Editing an antibody Fv against a bacterial PAS domain

The target is a PAS domain-containing protein from an Actinomycetes bacterium, and the sequence used here may be just one domain of it.

Target sequence: MTNLARLTADSAPGRAAERDDPTHFCTHCGSLFDPSEVNGERPQRRRVCAECGLGVILTCAKTTLDSEGAVFLVVTSDLRISAASEEAERFFRIPEGLYGRPLLSVVTSPDGVGDLARHVVRAASGSRQTVTMPVEAASSRLPAGAIAARIGGCASPPAALLVIETARA

The binder is an antibody Fv, made of a heavy and a light variable domain.

Starting design: VH: QVQLQESGPGLVKPSETLSLTCTVSGGSIDDDGLFWTWIRQSPGKGLEWIGHINQNENTDYNPSLKSRLTISIDTSKTQFSLKLSSVTAADTAIYYCVRYDVDYGFDIWGQGTMVTVSS VL: DIQMTQSPSSLSASVGDRVTITCQASQDIYNLLNWYQQKPGKAPKLLIYDAKKLHTGVPSRFSGSGSGTDFTFTISSLQPEDIATYFCQHGLASPGAFGGGTKVEIK

In silico complex, binder last:
């Protein structure tokens, strides 16, 4: 029914998924950093974003997160949201915020919540693959047919990174 | 065909350490999305999850056992292991090593090994 | 922690009967529920994953249904080789809990 079945079937052979250099990102503002932009050597003490001062710096594959200021959620293996970007807060418009909520109370999938849950748990458990699948906001106010999600692992600490691809021009 | 086989002593004295090894054959144990798991079953009773480990050495343990429990993995030998210290008669059970696949659940089980804690 | 309540704890039925086992979760587990069969003296075997999907090689007389907190496992026509204890297990969060089991016997 959707093009995402073809995208899922093709996601495994991407050369970038296996050999992408890691990228660093702020969990709040979504700024991206190369390793050299984080004090030459990796400072064990500096986990807070130098740009906004509000997020912590995590690491993921560039194939999962490739743009500044993205709409994303950081999700632990128990399917709870542990961080959300500023743009995710604006996109979902949950009055009390996204932190700590069950993922599946915010995001569903026409392919089935079981498949979404499995991909997120696999990513949070250390999978190096990036998976793309269709998602919908649990609220019916957002266009369902324009929304795809990229799901991949992120680290320190381990979690899943769920990036919503928005069609905003 | 992936197969799992438990090995270790069947009799352990109280207060000592129970040590088991699971050997995985017919496949690799460093694949993503797999958790190498220990589950035990007291005679005639239910199944109790003990803990697991993945290829990156990420572990999670049953809170009731966590203070006595170590699970380790050796990807070069395709083995993972269980050590449970300070055992008592309550630790008498059949111990299974089990593969958890995030897509399917506990899909491959060892045959189980009976461990008796007795003085 | 998510608790799984399975009922009945045991049952007896005749060959050909429809057998139904239920499992209830203490909180929403969506469709992340699996069913296992343990024949006497053997290790458990996965039958059903994601509430209703049959694992490879599982006969079609086995089925599962439900979502959320209430789940049902059905054997449409009980066979002699189905004598076993059946367990449910949730796949949400790392320490997935097992139900207490249902022992199925032939009358």
């Amino acid at each position: 029914m959707t093009n995402l079945a073809r995208l899922t079937a093709d996601s495994a052979p991407g050369r970038a998924a296996e050999r992408d250099d890691p990228t660093h990102f702020c969990t709040h503002c979504g700024s991206l950093f190369d390793p050299s932009e984080v004090n030459g050597e990796r400072p064990q003490r500096r986990r807070v974003c130098a740009e906004c001062g509000l997020g912590v710096i995590l690491t993921c594959a560039k194939t999962t997160l490739d743009s500044e200021g993205a709409v994303f959620l950081v999700v632990t293996s128990d399917l709870r949201i542990s961080a959300a970007s500023e743009e995710a807060e604006r996109f979902f418009r949950i009055p009390e915020g996204l932190y700590g909520r069950p993922l599946l109370s915010v995001v569903t999938s026409p392919d089935g919540v079981g498949d979404l849950a499995r991909h997120v748990v696999r990513a949070a458990s250390g999978s190096r693959q990036t998976v793309t699948m269709p998602v919908e906001a649990a609220s019916s106010r957002l266009p369902a047919g324009a929304i795809a999600a990229r799901i991949g692992g992120c680290a320190s600490p381990p979690a899943a990174l769920l990036v919503i691809e928005t069609a905003r021009a | 065909q992936v197969q799992l086989q438990e090995s270790g002593p069947g009799l352990v004295k109280p207060s000592e350490t129970l040590s088991l090894t699971c050997t995985v054959s017919g496949g690799s144990i460093d694949d993503d999305g797999l958790f190498w798991t220990w589950i035990r079953q007291s005679p005639g009773k239910g199944l109790e999850w003990i803990g697991h480990i993945n290829q990156n050495e990420n572990t999670d343990y049953n809170p009731s056992l966590k203070s006595r429990l170590t699970i380790s993995i050796d990807t070069s030998k395709t083995q993972f292991s269980l050590k449970l210290s300070s055992v008592t008669a309550a630790d008498t059970a059949i111990y299974y090593c089990v593969r958890y696949d995030v897509d399917y659940g506990f899909d491959i089980w060892g045959q189980g090994t009976m461990v008796t804690v007795s003085s | 922690d998510i608790q799984m309540t399975q009922s009945p704890s045991s049952l007896s039925a005749s060959v050909g009967d429809r057998v139904t086992i239920t499992c209830q979760a203490s909180q929403d587990i969506y469709n992340l529920l699996n069913w296992y069969q343990q024949k006497p003296g053997k290790a458990p075997k996965l039958l059903i994953y994601d509430a209703k999907k049959l694992h490879t090689g599982v006969p079609s007389r086995f089925s599962g249904s439900g979502s959320g907190t209430d789940f049902t496992f059905t054997i449409s026509s009980l066979q002699p080789e189905d004598i076993a204890t059946y367990f449910c297990q949730h796949g949400l969060a790392s320490p997935g809990a097992f139900g207490g089991g249902t022992k199925v016997e032939i009358k």

The site on the target includes a helical stretch from V113 to S125, where the nonpolar A117 and V121 sit among D115, R118 and R122. A loop carrying G126, S127 and Q129 follows it. The site also takes in the helical residues L104 and S105, and a loop-and-strand segment from S77 to R80.

All the structures and binding effects described here are computer predictions, not laboratory measurements. Residues are numbered sequentially along each chain, rather than by an antibody numbering scheme. Each candidate is made from the working design, the best one so far, and compared with it. At the outset the model cannot place the Fv on the target with confidence.

The first candidate carries light Y30F, which removes a hydroxyl from a CDR-L1 tyrosine with no dependable contacts as yet. It is predicted to bind more weakly and is set aside. Its placement is just as uncertain, so the contacts offer no explanation.

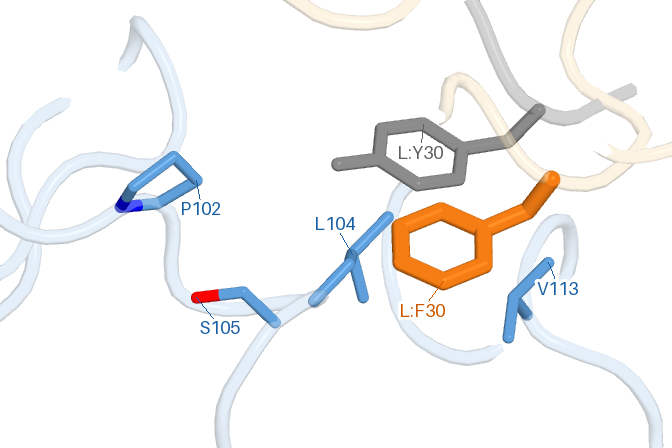
Light Y30F with target P102, L104, S105 and V113, showing the old side chain in gray, the new one in orange and target residues in blue. The close-ups each come from a single predicted structure, whose polar contacts are dashed; the text goes by what most predictions agree on, which may be fewer bonds.

Next comes heavy I29D, exchanging a hydrophobic CDR-H1 residue, also without reliable contacts, for a small acidic one. This edit is predicted to strengthen binding greatly, and the candidate becomes the working design. The Fv now has a credible pose, yet heavy D29 makes no consistent contact with the target. The benefit is probably indirect, perhaps through the shape of the loop or a more negative charge facing an arginine-rich site.

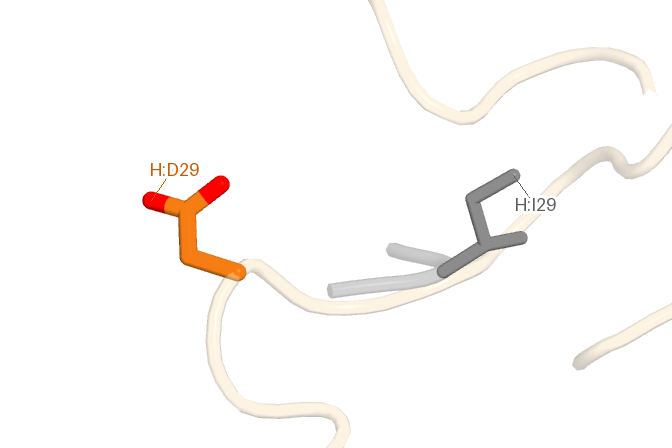
Heavy I29D, with the old binder laid onto the new pose and no target residue close enough to draw.

Light N31S shortens a CDR-L1 residue that grazes target V113 and G114. The candidate underperforms in silico and is dropped. The serine only brushes G114, so the longer asparagine may fill this edge of the interface better, though such faint contacts are thin evidence.

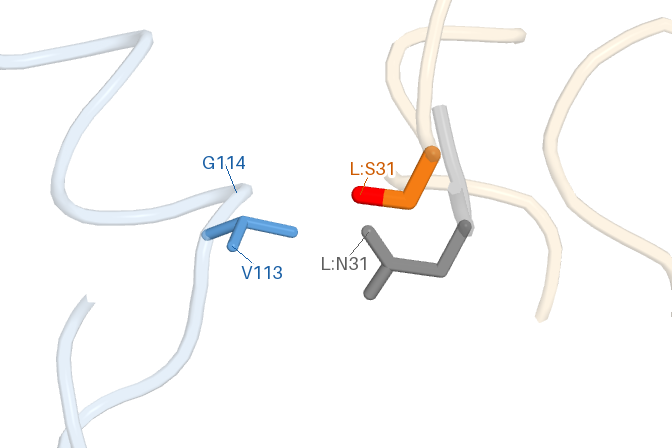
Light N31S beside target V113 and G114.

In CDR-H3, heavy V102T alters a valine that rests against target V121 and R122. Binding is predicted to be much weaker, and the valine stays. The model can no longer settle on a pose. Threonine has nearly the shape of valine but trades a methyl for a hydroxyl, which suggests that this spot needs a nonpolar surface. Burying a hydroxyl without a hydrogen-bond partner is costly.

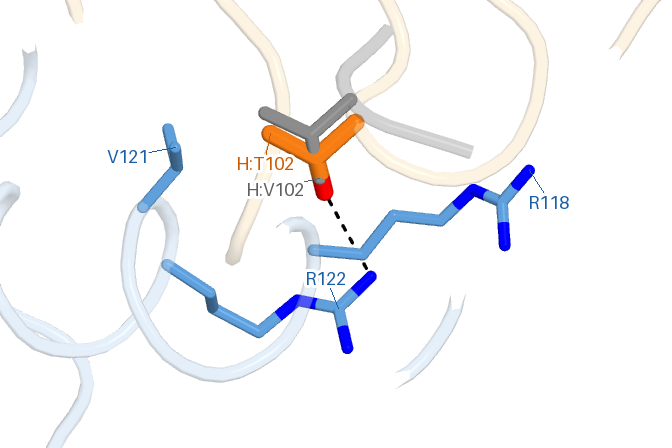
Heavy V102T with target R118, V121 and R122.

The next candidate pairs heavy G33E in CDR-H1 with heavy E57Y in CDR-H2. The glycine lies at the fringe of target R122, and the glutamate lightly touches target G14 and R15. The pair underperforms badly in silico and is discarded. No reliable pose remains. Replacing glycine may strain or crowd the loop, and losing the glutamate removes a negative charge near an arginine, but the two effects cannot be separated.

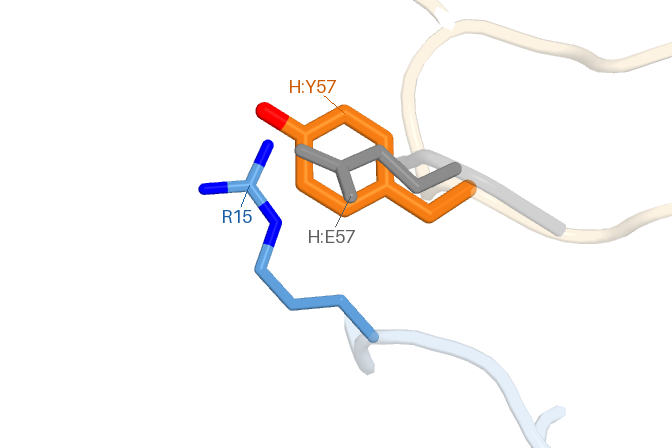
Heavy E57Y near target R15, with the variant laid onto the earlier design's pose.

Heavy D32T changes a CDR-H1 aspartate that lies against target S127 and hydrogen-bonds to it. This edit is predicted to weaken binding sharply, so it is not kept. The placement of the Fv again becomes uncertain. Threonine can also form hydrogen bonds, so what matters is probably the charge or reach of the carboxylate.

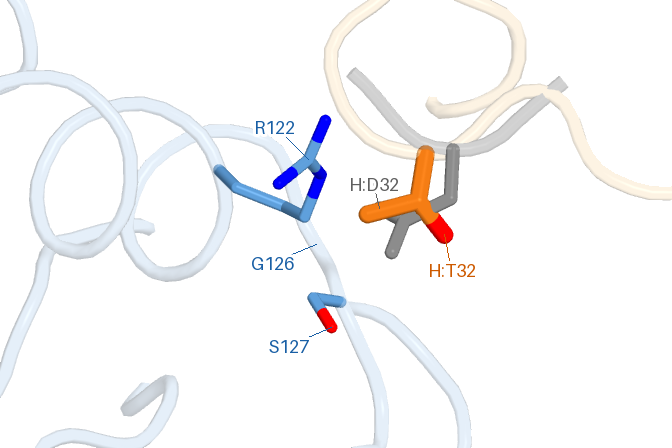
Heavy D32T with target R122, G126 and S127, the variant laid onto the earlier design's pose.

Heavy N54S and N58F in CDR-H2 are then tried with light A93S in CDR-L3. Heavy N54 hydrogen-bonds to the backbone of target S125, heavy N58 bonds to the backbone of target R15 and leans on P158, and light A93 skims target D78. The candidate is predicted to bind more weakly and goes no further. Heavy S54 hardly reaches S125, heavy F58 spreads over target G14, R15, S125 and P158, and light S93 settles against D78. The added packing may not repay the lost hydrogen bonds, although no single edit can be blamed.

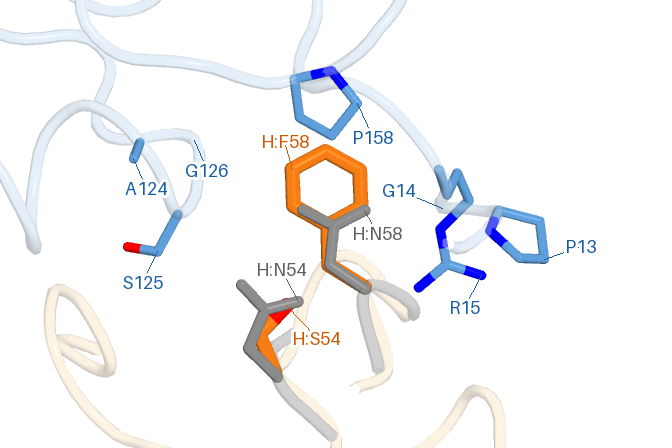
Heavy N58F and N54S with target residues including G14, R15, S125 and P158.

Another candidate combines heavy N58H, at that same asparagine beside target R15 and P158, with light L92P, at a CDR-L3 leucine touching target L79. It outperforms the working design in silico, and both edits are carried forward. The pose shifts, bringing heavy H58 against target S125 and light P92 against target A117 and V121, while light A93 takes over the contact with L79. Heavy V102 leaves V121 but gains a backbone hydrogen bond to target R118, and heavy N56 loses its backbone bond with R15. A rigid, nonpolar proline plausibly suits the helix face, but the credit belongs to the pair.

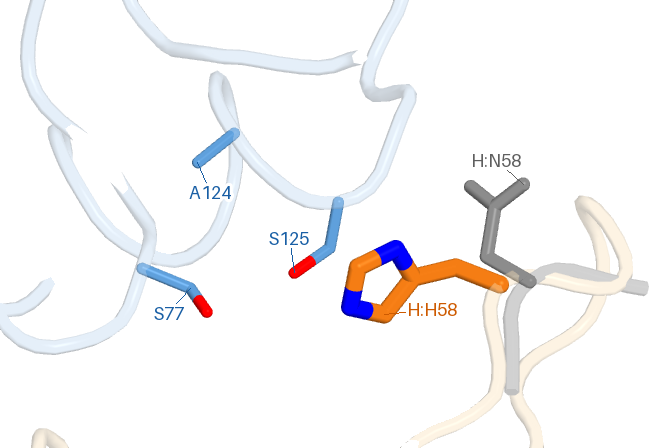
Heavy N58H with target S77, A124 and S125, the old binder laid onto the new pose.

Heavy Q55E in CDR-H2, heavy G105P in CDR-H3 and light G91S in CDR-L3 all change residues with no lasting target contact. The resulting Fv is predicted to bind more tightly and becomes the working design. Among the new residues, only heavy P105 makes a steady contact, lying against target R118. As the pose adjusts, heavy D32 forms a salt bridge with target R122, and heavy N54 and D60 gain hydrogen bonds to target S125 and S77 respectively. Heavy V102 loses its backbone bond to R118, and heavy D103 its salt bridge there. Replacing glycines may stiffen the loops in a useful shape, though each edit's share is unknown.

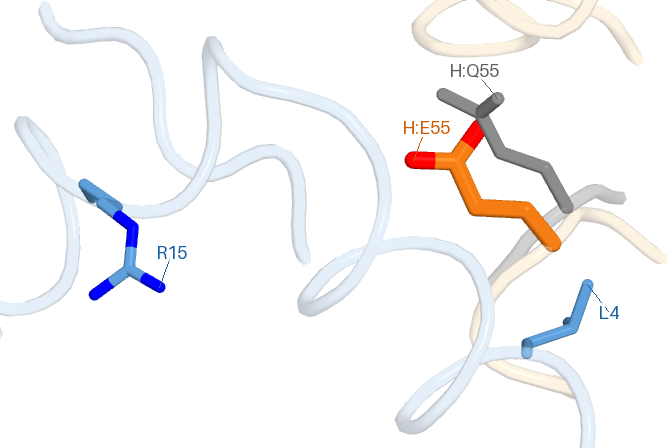
Heavy Q55E with target L4 and R15.

The following candidate has heavy E55I, light Y30E and light Y49K. Heavy E55 has no steady partner, light Y30 now rests on target L104 and hydrogen-bonds to the backbone of S105, and light Y49, in the framework, grazes target R118. Together the edits are predicted to weaken binding, and they are rejected. Heavy I55 stays clear of the target, light E30 keeps L104 but not the hydrogen bond, and light K49 puts a positive charge against R118. The pose moves, giving heavy D32 new contacts with the target's loop but breaking its salt bridge to R122. Repulsion between lysine and arginine is one likely contributor.

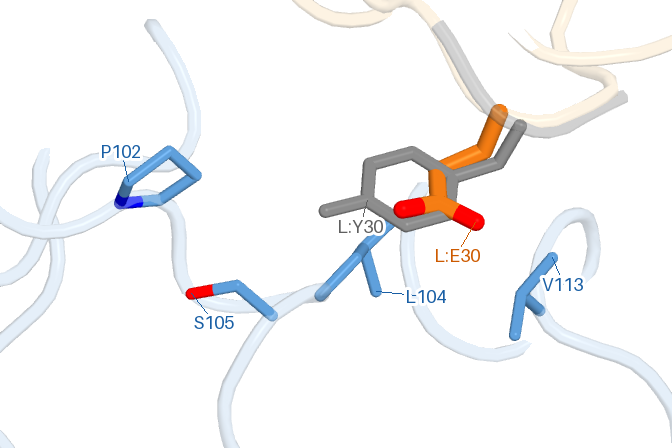
Light Y30E with target P102, L104, S105 and V113.

Heavy L34V, heavy H58Q and light Y30F are tested together. Heavy L34, in CDR-H1, has no regular contact, heavy H58 sits on target S125, and light Y30 holds target L104 and S105. Predicted binding is about the same, so the working design stands. Heavy V34 remains off the target, heavy Q58 touches S125 and P158, and light F30 lies across target P102, L104 and S105. In the shifted pose, heavy N54 loses its bond to the S125 side chain. These substitutions seem tolerable, although opposing effects could be cancelling.

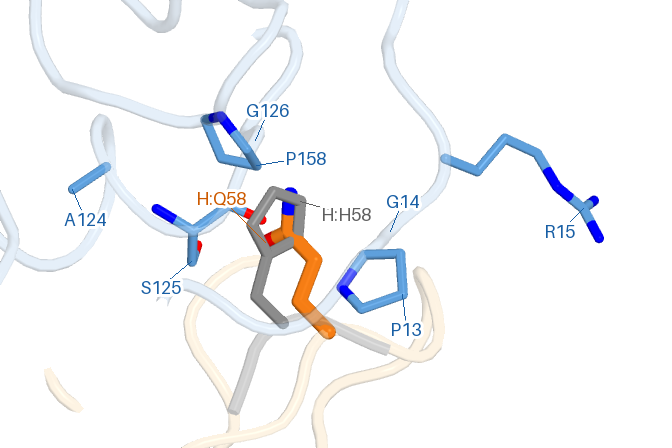
Heavy H58Q with target residues including R15, A124, S125 and P158.

Heavy N54H, heavy E55W and light P92V come next. Heavy N54 bonds to both the backbone and side chain of target S125, heavy E55 has no fixed contact, and light P92 nestles against target A117, R118 and V121. This candidate is predicted to bind far more weakly and is abandoned. The model finds no trustworthy pose. Bulkier residues in CDR-H2 and a less constrained CDR-L3 could each be responsible.

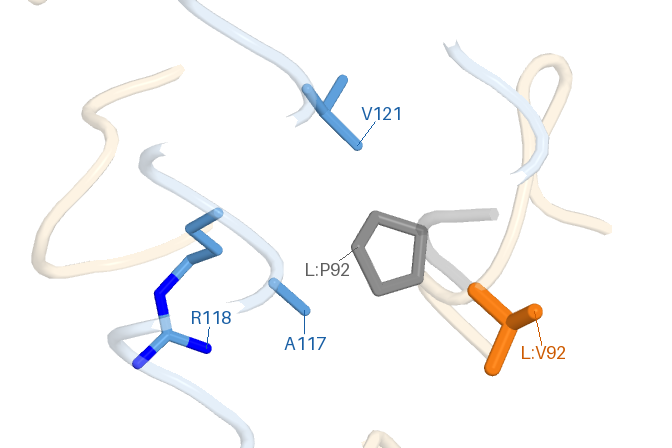
Light P92V with target A117, R118 and V121.

One candidate removes a proline with heavy P105A and adds one with light A93P. Heavy P105 lies on target R118, and light A93 on target D78 and L79. It underperforms by a wide margin in silico, and neither edit is retained. Heavy A105 loses touch with the target, while light P93 keeps the alanine's partners. The Fv shifts, losing hydrogen bonds from heavy N54 to target S125, light Q27 to target R80 and light Y30 to target S105. Either edit could reshape its loop enough to disturb these distant contacts.

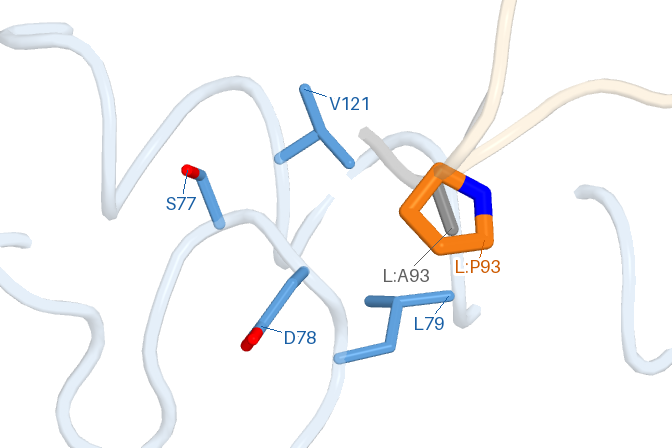
Light A93P with target S77, D78, L79 and V121.

Light Y30F is now tried alone on the current working design, where the tyrosine covers target L104 and bonds to the backbone of S105. It leaves predicted binding essentially unchanged, and the tyrosine is kept. With some movement of the pose, the phenylalanine contacts target P102, L104 and S105. The hydroxyl thus appears dispensable here, perhaps because ring packing makes up for it. The same edit fared worse in the poorly placed starting design, so its effect depends on context.

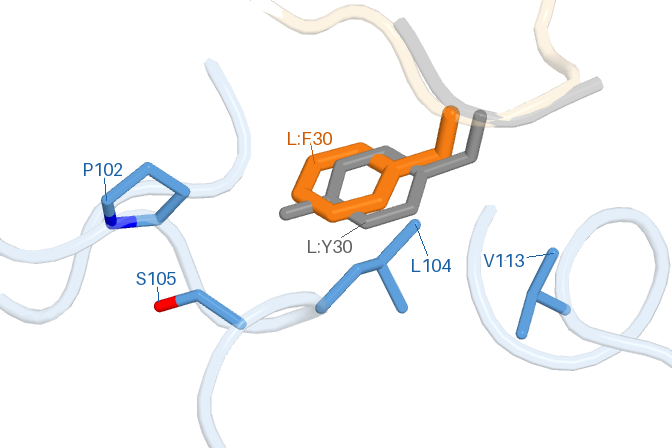
Light Y30F with target P102, L104, S105 and V113.

Light Y30L, P92Y and S94K make up another candidate. Light Y30 contacts target L104 and S105, light P92 fits against target A117, R118 and V121, and light S94 touches target S77 and shares a backbone hydrogen bond with it. The set is predicted to weaken binding severely and is left behind. No dependable pose survives. A tyrosine may be too large for the proline's place, and lysine adds positive charge near a basic site, but neither explanation is tested alone.

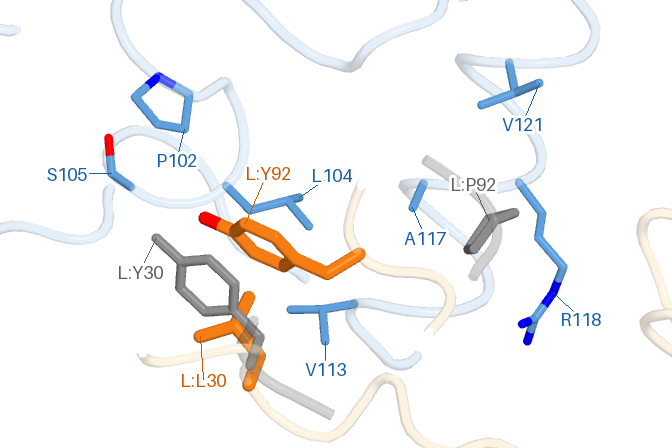
Light Y30L and P92Y with target residues including L104, S105, A117, R118 and V121.

Heavy D32S and P105S are combined with light L32M in CDR-L1. Heavy D32 forms a salt bridge with target R122 and hydrogen bonds to S127 and Q129, heavy P105 leans on target R118, and light L32 sits against target L104 and A117. The candidate is predicted to bind much more weakly and is not adopted. Heavy S32 only grazes S127, heavy S105 has no steady contact, and light M32 touches L104 and G114. The pose shifts, and heavy N54, H58 and D60 lose contacts too. Loss of the carboxylate is a likely contributor, given the result for heavy D32T, but the other edits may add to it.

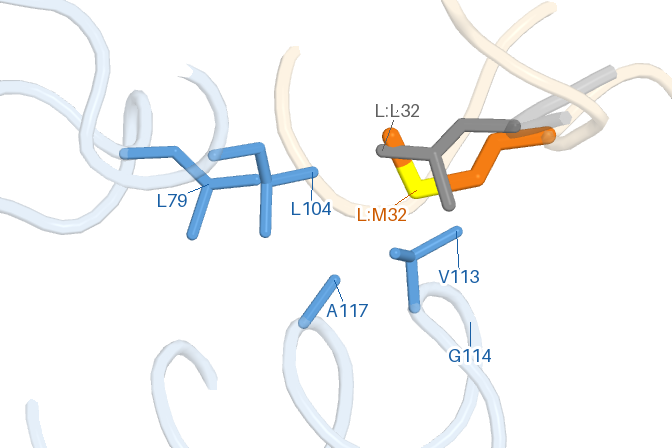
Light L32M with target L79, L104, V113, G114 and A117.

The best design overall carries heavy I29D, Q55E, N58H and G105P with light G91S and L92P. It is predicted to bind far more tightly than the starting design, and its interface is modelled with confidence.

Final design: VH: QVQLQESGPGLVKPSETLSLTCTVSGGSDDDDGLFWTWIRQSPGKGLEWIGHINENEHTDYNPSLKSRLTISIDTSKTQFSLKLSSVTAADTAIYYCVRYDVDYPFDIWGQGTMVTVSS VL: DIQMTQSPSSLSASVGDRVTITCQASQDIYNLLNWYQQKPGKAPKLLIYDAKKLHTGVPSRFSGSGSGTDFTFTISSLQPEDIATYFCQHSPASPGAFGGGTKVEIK

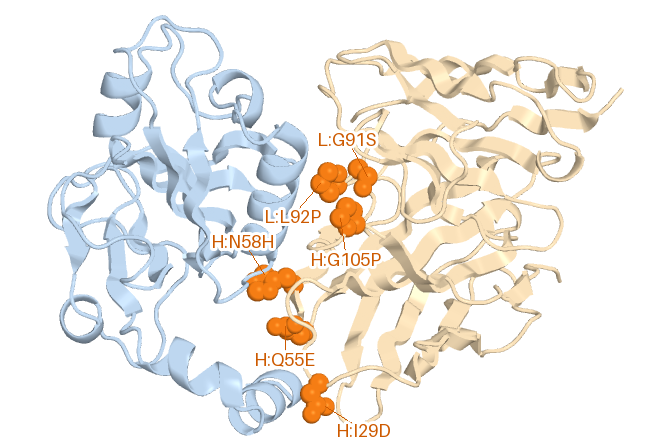
The whole final complex, with the target in pale blue, the binder in pale orange and side chains that differ from the start as orange spheres.

For this target, the predictions favor compact nonpolar side chains along the helix that bears A117, R118, V121 and R122. Heavy V102 has the most direct support, and heavy F35, heavy P105 and light P92 complete the cover. Both prolines arrived with other edits and were only replaced alongside others, so their individual value is less certain. Nearby, target L104 is met by light L32 and by an aromatic ring at light position 30, either tyrosine or phenylalanine.

Around this core, the predictions favor acidic and hydrogen-bonding groups. Heavy D32 and D103 pair with target R122, and light D50 with target R118. Heavy N54 and N56 bond to the end of the helix at S125, while heavy D60, light S94 and light Q27 hold the segment from target S77 to R80. Aspartate at heavy position 29 is also favored, even without a steady contact.

The clearest things to avoid are a polar replacement for heavy V102 and loss of the carboxylate at heavy D32. Combined edits also argue, less directly, against adding lysine near the target's arginines, replacing heavy N54, or giving up the prolines at heavy 105 and light 92.